# A nanobody against a Nesprin-2-like protein

The target was a Nesprin-2-like protein from the fish group Percomorphaceae, possibly a single domain of it. Its site lay on helices, where leucines and a tryptophan sat among charged side chains.

Target sequence: MLGVEDAVRDSELLLDSLSSAPSCNWRLDVDVQGRLERRWSLWHEFMKEHAHLEAWLRLAEEAVSPLYSAHVPYADAKEALKKFERLRREAGARLVQLDGLTQRNRTLAQMFQGVMRARLLTVTRESGRRWDDVNVRLEAVTGRLQMVLSPHDCSSMFMSVFNHLQLQWGSLLYGTFILGVT

Starting nanobody: QVQLVESGGGLVQAGGSLRLSCAVSGRYFSRYDVGWFRQAPGKEREFVAGIEGSDGTTYVADSAKGRFTISRDNAKNSVYLQMDSLKPEDTALYYCAAVWIFFFSSDIDSELFSYWGQGTQVTVSS

Backbone model:
């Protein structure tokens, strides 16, 4: 056990090294704290930007869900196409964001271990898969609406074929030319 | 969606070479990491080699290091596995697999991959 006199002397030696010249212990402690704070700041910035991407993904996934996209009436097809084309342009911008987040994730994942590192790797992989799925669904919905609005679609007989609801929608999920109209 | 089609398998004598090809469909090929796996009868599927979409960094399993080379051609949406100095132990069904850009590590597991090809048979006779 150090005596009181030894503890006082040790404190004075520490203060002297801090005041007279940069001590290795002081610089090391400041450097370590600085690296820890920078690492957590980078984590916070990444997760904040990723949350914006996730918010967009949730909205886009809802917009292309079978409940909303598979039951677009013919009368609304033109306005629906405009909405989905805007969403496709937004998807392009979100892909650029995802690319940037992926590169930052590679650097950030090297700064963490265990559960935090695993979360970083999972987050980017899942966002990429979700973006790709949304983009594929957007292309399918847009293509279906463009077929409905084709300039050469002027036959009433053609429209009565499109009035088949569930069977036509089911066929569209596996085929390219069948449009569902209810 | 992303579909993978392997080709280039076949029968070859020990010491010979084969080049496997993996054609990857889809507009976003460069955003996928691609790996080769193999499965011998009665064994679990094992990682052979992988290549990252981001910068082309490659990884090769210890059992294949120095003998197998993986490459990618983004213009052709293809990944290649050049297999040299083949041994009877290399006999297996070889699978191509893809996952959205992923940081490869020493513990590359088949469960990490989202899309798989049907496989191409490689048989190495002694």
């Amino acid at each position: 056990m150090l005596g009181v006199e030894d503890a006082v002397r040790d404190s004075e030696l520490l203060l002297d090294s801090l005041s007279s010249a940069p001590s290795c212990n002081w610089r090391l402690d400041v450097d370590v704290q600085g690296r820890l704070e920078r690492r957590w700041s980078l984590w916070h910035e990444f997760m904040k930007e990723h949350a914006h991407l996730e918010a967009w993904l949730r909205l886009a996934e809802e917009a292309v869900s079978p409940l909303y996209s598979a039951h677009v009436p013919y009368a609304d097809a033109k306005e629906a196409l405009k909405k989905f084309e805007r969403l496709r342009r937004e998807a392009g911008a979100r892909l650029v964001q995802l690319d940037g987040l992926t590169q930052r994730n590679r650097t950030l994942a090297q700064m963490f271990q265990g559960v935090m590192r695993a979360r970083l790797l999972t987050v980017t992989r899942e966002s990429g898969r979700r973006w790709d799925d949304v983009n594929v669904r957007l292309e399918a919905v847009t293509g279906r609406l463009q077929m409905v609005l084709s300039p050469h679609d002027c036959s009433s007989m053609f429209m009565s074929v499109f009035n088949h609801l569930q069977l036509q929608w089911g066929s569209l999920l596996y085929g390219t030319f069948i449009l569902g109209v209810t | 969606q992303v579909q993978l089609v392997e080709s280039g398998g076949g029968l070859v004598q020990a010491g010979g070479s084969l080049r496997l090809s993996c054609a990857v469909s889809g507009r976003y090929f460069s955003r996928y990491d691609v790996g080769w796996f193999r499965q011998a009868p009665g064994k679990e599927r094992e990682f052979v080699a992988g290549i990252e979409g981001s910068d082309g960094t490659t990884y090769v399993a210890d059992s294949a290091k120095g003998r197998f080379t993986i490459s990618r051609d983004n213009a052709k949406n293809s990944v290649y596995l050049q297999m040299d100095s083949l041994k009877p132990e290399d006999t297996a069904l070889y699978y191509c697999a893809a996952v959205w850009i992923f940081f490869f590590s020493s513990d590359i597991d088949s469960e990490l991959f989202s899309y798989w090809g049907q496989g191409t048979q490689v048989t190495v006779s002694s």

Every structure and effect here was predicted, and none was measured. Residues are numbered sequentially along each chain, without an antibody numbering scheme. Each candidate was made from the running best and compared with it.

## The binding loops and the helical face

The first candidate, I101V in CDR3, was predicted to be harmless. The binder's Ile101 rested against target Thr102, and valine, one carbon smaller, did the same. The starting design remained the running best.

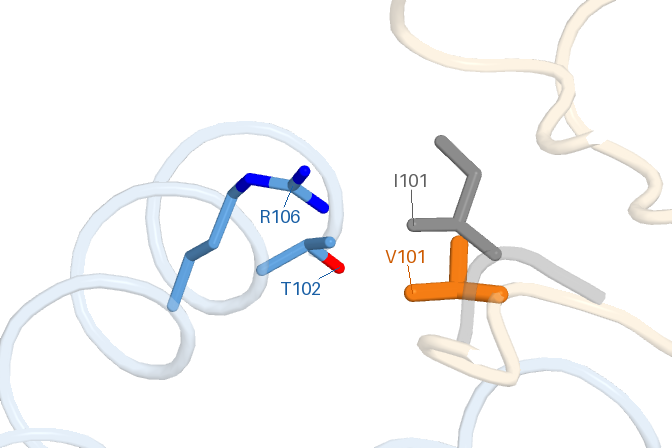
I101V near target Thr102 and Arg106, with the old side chain gray, the new one orange and target residues blue. Each close-up shows one of several predicted models, with close polar atoms joined by dashes; some don't hold up in repeat predictions, and the text doesn't count them.

Y28E, in CDR1, was predicted to impair binding. The binder's Tyr28 had leaned on target Leu95 and Trp131, whereas the glutamate variant could not be placed reliably. A negative charge may have been unwelcome so near target Asp132.

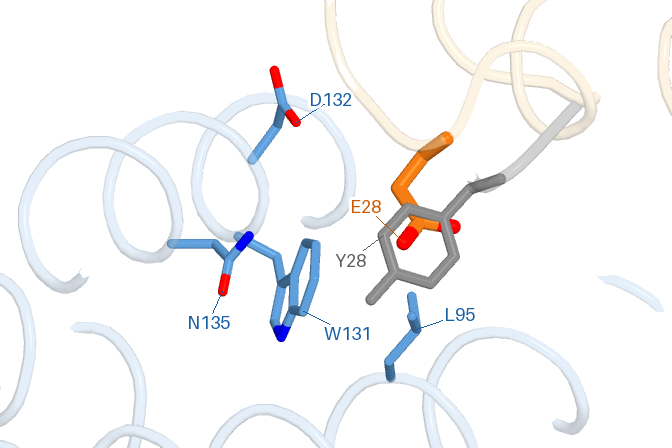
Y28E beside target Leu95, Trp131 and Asp132.

With Y28S/F102D, the modelled interaction got weaker. Besides shrinking position 28, this put a charge at the binder's CDR3 Phe102, which had grazed target Leu121. No dependable pose emerged, and either substitution could have been responsible.

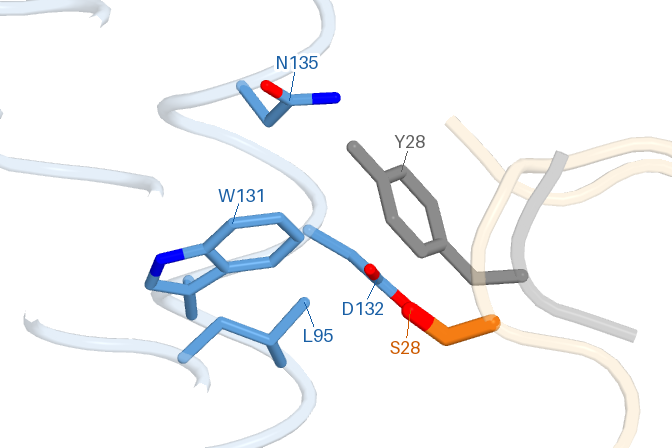
Y28S near target Leu95 and Trp131.

Y28V/W100N was predicted to destabilize the complex severely. The binder's Trp100, in CDR3, had lain against target Leu95, Leu98, Gly128, Trp131 and Asp132. Asparagine could hardly cover that surface, a plausible explanation, although position 28 also changed and the pose was uncertain.

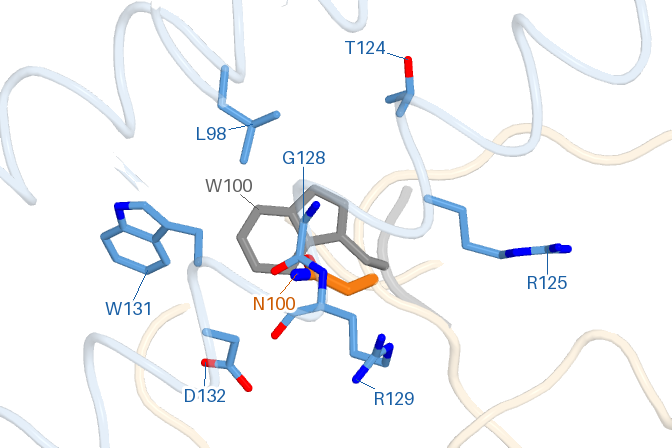
W100N laid onto the earlier design's pose, near target Leu98, Gly128 and Trp131.

Y28W/Y32H was predicted to be harmful. It enlarged the ring at position 28 and shortened the binder's CDR1 Tyr32, which had hydrogen-bonded to target Asp132. Histidine might have missed that partner, but there was no trustworthy pose to check.

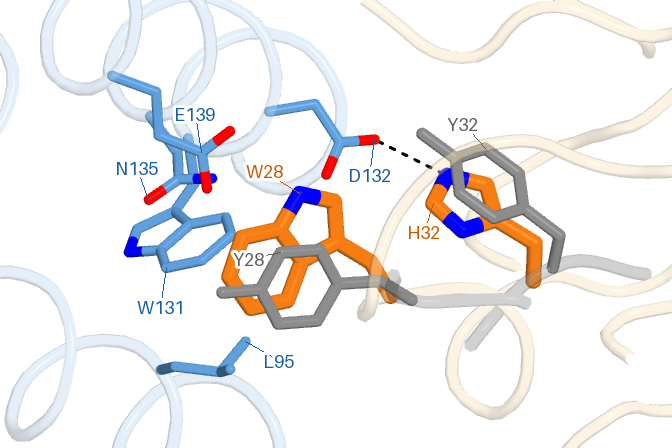
Y28W/Y32H near target Leu95, Trp131 and Asp132.

D33K/E52K was predicted to impair binding greatly. The binder's Glu52, in CDR2, had formed a salt bridge with target Arg106, while Asp33 in CDR1 had no steady partner. The variant found no convincing pose, perhaps because the arginine repelled the lysines.

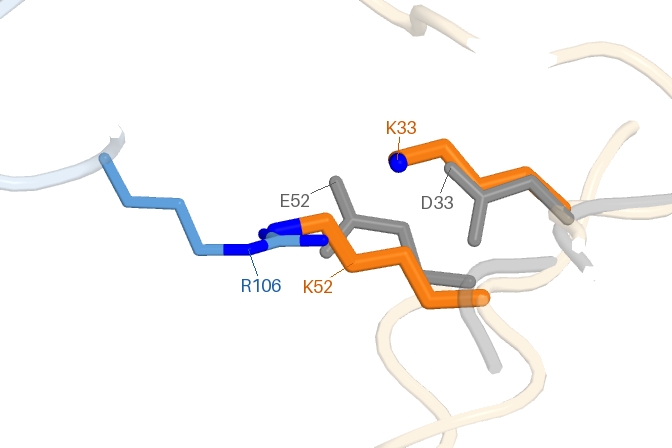
D33K/E52K laid onto the earlier design's pose, beside target Arg106.

For Y28L/D33Y, the modelled interaction weakened. Leucine replaced the ring that had met target Leu95 and Trp131, and tyrosine replaced an acid with no lasting contact. With the pose unresolved, the cause stayed unclear.

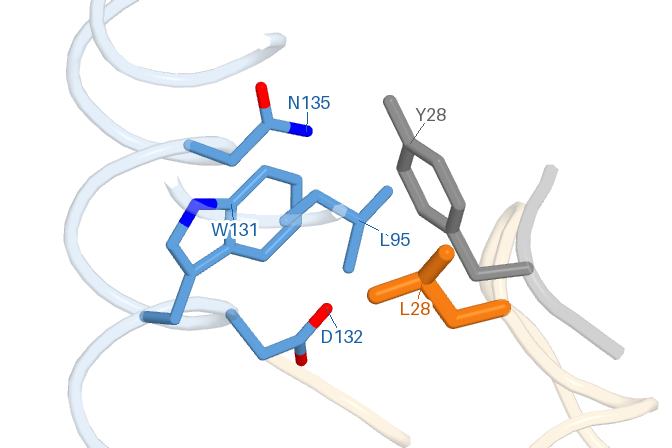
Y28L beside target Leu95 and Trp131.

Y28H/L112I was predicted to be harmless. The binder's His28 kept the contact with target Trp131 but not Leu95. In CDR3, Ile112 settled against target Arg125, which leucine had only brushed. These shifts may have offset each other, and the starting design stayed in place.

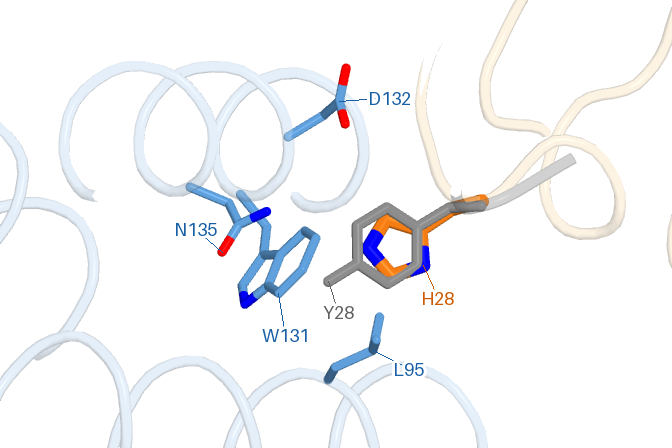
Y28H near target Leu95 and Trp131.

F102P/L112A was predicted to destabilize the complex. The binder's Phe102 and Leu112 had only skimmed target Leu121 and Arg125, respectively, so contacts explained little. Proline might have distorted CDR3, but the variant's placement was too uncertain to tell.

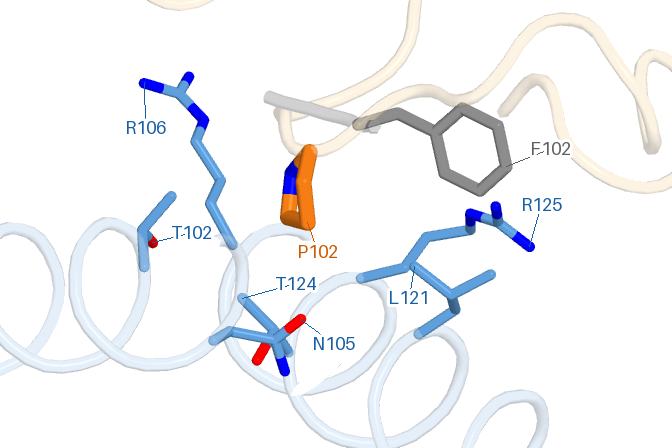
F102P near target Leu121 and Arg125.

Y28Q was predicted to improve binding greatly and became the running best. The binder's Gln28 kept target Trp131 and exchanged Leu95 for Asp132. Glutamine resembles glutamate in shape, but its neutral amide can donate hydrogen bonds, which probably suited the acidic neighbor better. Elsewhere, binder Gln1 gained a hydrogen bond to target Asp133, binder Tyr115 met target Arg129, and binder Ile101 loosened from target Thr102.

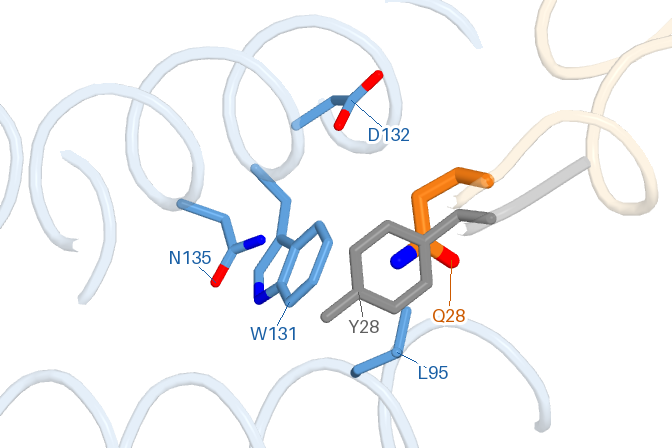
Y28Q beside target Leu95, Trp131 and Asp132.

## CDR3 and target Arg125

I101V/L112E was predicted to stabilize the complex substantially and was carried forward with Gln28. The binder's Ile101 had by then only brushed target Thr102 and Thr124. Val101 nestled against both, plus Arg106 and Leu121, and made a backbone hydrogen bond to target Arg125. Position 112 traded its own backbone bond to that arginine for packing and a salt bridge, while binder Asp33 gained a salt bridge with target Arg106.

Since I101V alone had been neutral, the new charge was an attractive explanation. That test preceded Gln28, however, so the credit remained shared.

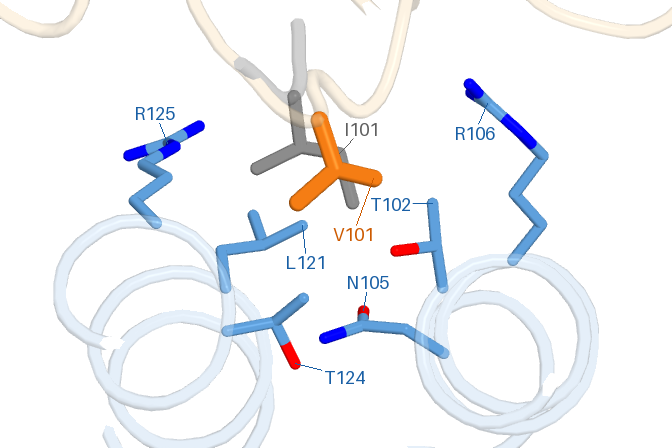
I101V among target Thr102, Arg106, Leu121, Thr124 and Arg125.

V99D/F102W was predicted to be very harmful. The binder's Val99 had rested on target Arg125, and aspartate kept that contact while adding a salt bridge. Trp102, like phenylalanine, made only glancing contacts. Binder Trp100 shifted, gaining hydrogen bonds to target Gly128 and Asp132 but losing Thr102 and Arg125. The contacts did not clearly explain the setback, though burying an acid or crowding the loop might have outweighed the new bridge.

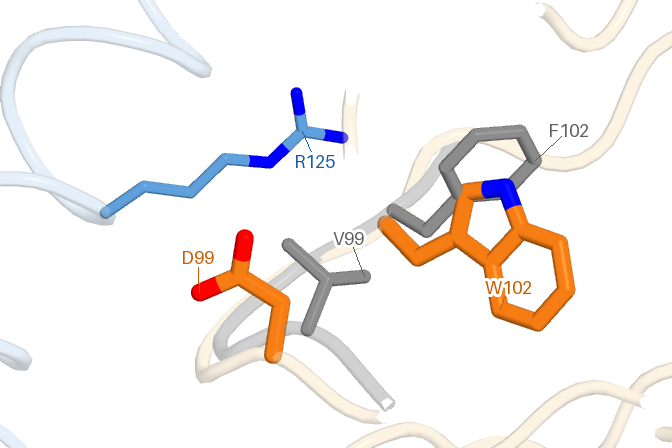
V99D/F102W with target Arg125.

## The rim of the interface

R31M/F104P was predicted to be helpful and became the running best. In CDR1, the binder's Met31 gave up arginine's salt bridge with target Asp99 but still lay against it and Leu95, a reasonable setting for a flexible, nonpolar chain. In CDR3, Pro104 grazed target Gln110, where phenylalanine had made no steady contact.

Meanwhile, binder Arg27 left target Glu139 for Leu95 and the backbone of Arg88, and framework Val2 met target Asp132. Neither substitution was tested alone, so the gain belonged to the pair.

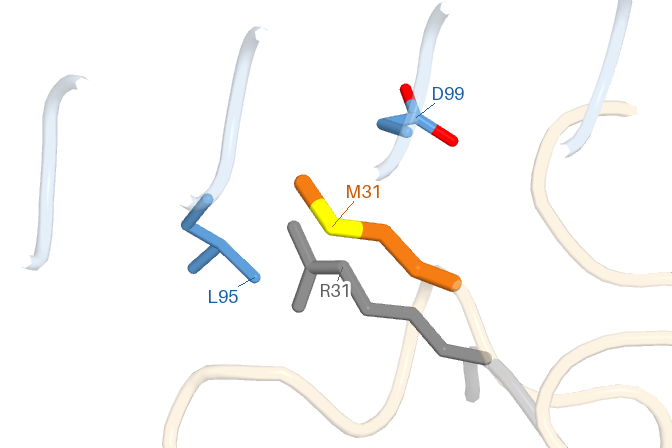
R31M beside target Leu95 and Asp99.

With D33H/S114I, the modelled interaction got much weaker. Histidine removed the acid through which binder Asp33 paired with target Arg106, a likely cost. Isoleucine also added bulk where CDR3 Ser114 had skimmed target Arg129. The pose was unreliable, and the two effects could not be separated.

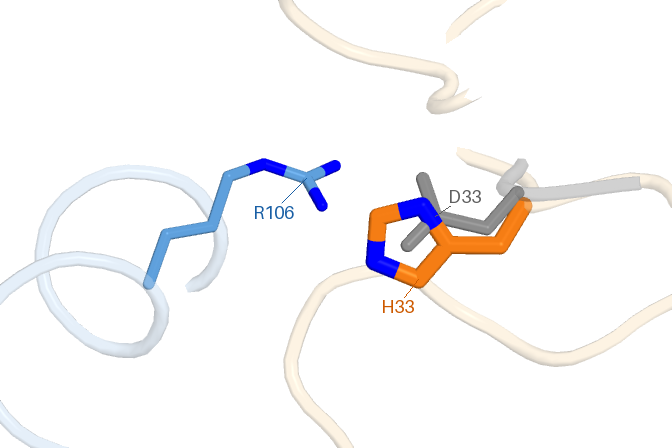
D33H laid onto the earlier design's pose, near target Arg106.

R27K/Y115W was predicted to impair binding sharply. Despite the like charge of target Arg88, the binder's CDR1 Arg27 had hydrogen-bonded to its backbone and to Asn135, while lying against Leu95 and Trp131. Lysine, lacking arginine's flat guanidinium group, only grazed Asn135. At the end of CDR3, Trp115 touched target Arg129 and Asp132 but lost tyrosine's hydrogen bond to the latter. Either loss could have mattered.

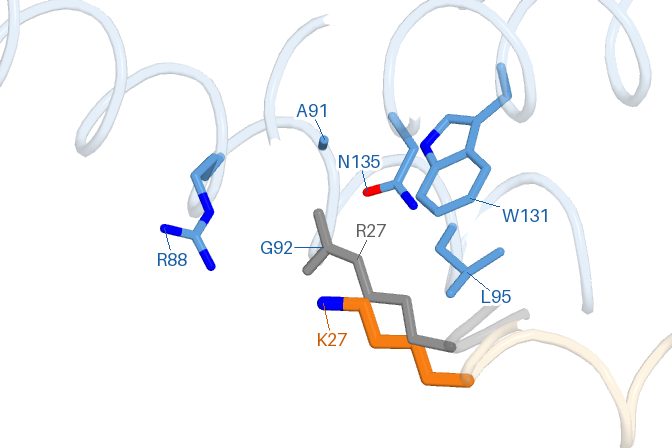
R27K near target Arg88, Leu95, Trp131 and Asn135.

## The acid facing target Arg125

E112D was predicted to be harmless. The binder's shorter acid retained both the packing and the salt bridge with target Arg125, suggesting that charge mattered more than reach here. The running best kept glutamate.

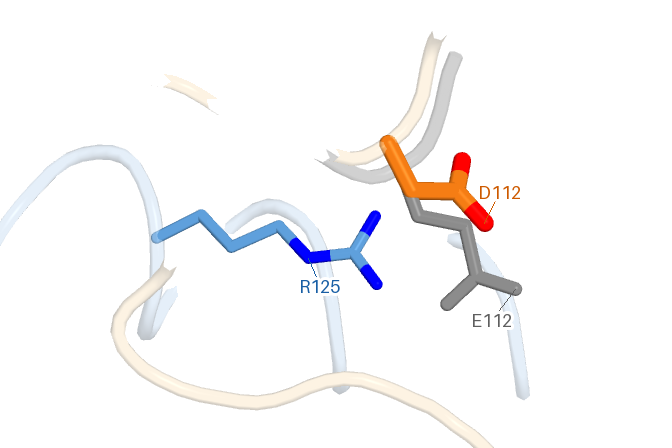
E112D beside target Arg125.

## What the target wants

The best design overall carried Y28Q/R31M/I101V/F104P/L112E. It was predicted to bind far more strongly than the start, with a confidently modelled interface.

Final nanobody: QVQLVESGGGLVQAGGSLRLSCAVSGRQFSMYDVGWFRQAPGKEREFVAGIEGSDGTTYVADSAKGRFTISRDNAKNSVYLQMDSLKPEDTALYYCAAVWVFFPSSDIDSEEFSYWGQGTQVTVSS

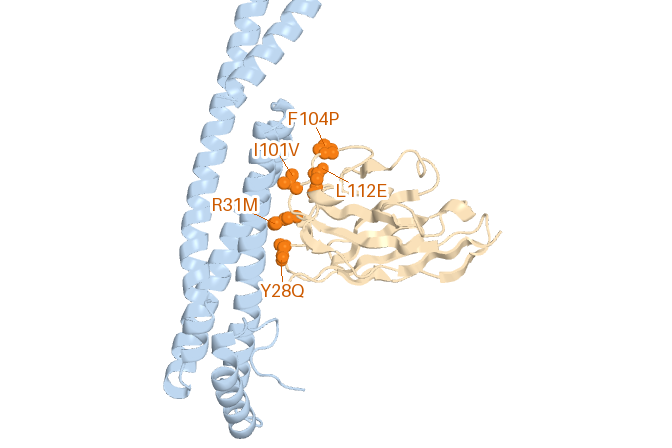
The final complex, with the target pale blue, the binder pale orange and side chains that differ from the start as orange spheres.

The predictions favored a large aromatic at binder position 100, covering target Leu95, Leu98 and Gly128. Around it, they favored compact nonpolar residues at 99 and 101, with Phe103 resting on target Ala109, Gln110 and Arg117.

Near target Trp131 and Asp132, the clearest preference was glutamine at binder position 28. In the final model, it hydrogen-bonded to Asp132, as did binder Tyr32, Trp100 and Tyr115. Binder Arg27 and Met31 flanked this patch against target Leu95, with methionine favored in combination with Pro104.

The target's arginines were best met by acids: binder Asp33 and Glu52 for Arg106, and either glutamate or aspartate at 112 for Arg125.

The predictions argued against glutamate at binder position 28. On the evidence of paired substitutions only, they also discouraged shrinking Trp100, putting lysines opposite target Arg106, and replacing Arg27 and Tyr115 with lookalikes. Counting salt bridges was a poor guide, since the candidate with Asp99 gained one and was still predicted to bind far more weakly.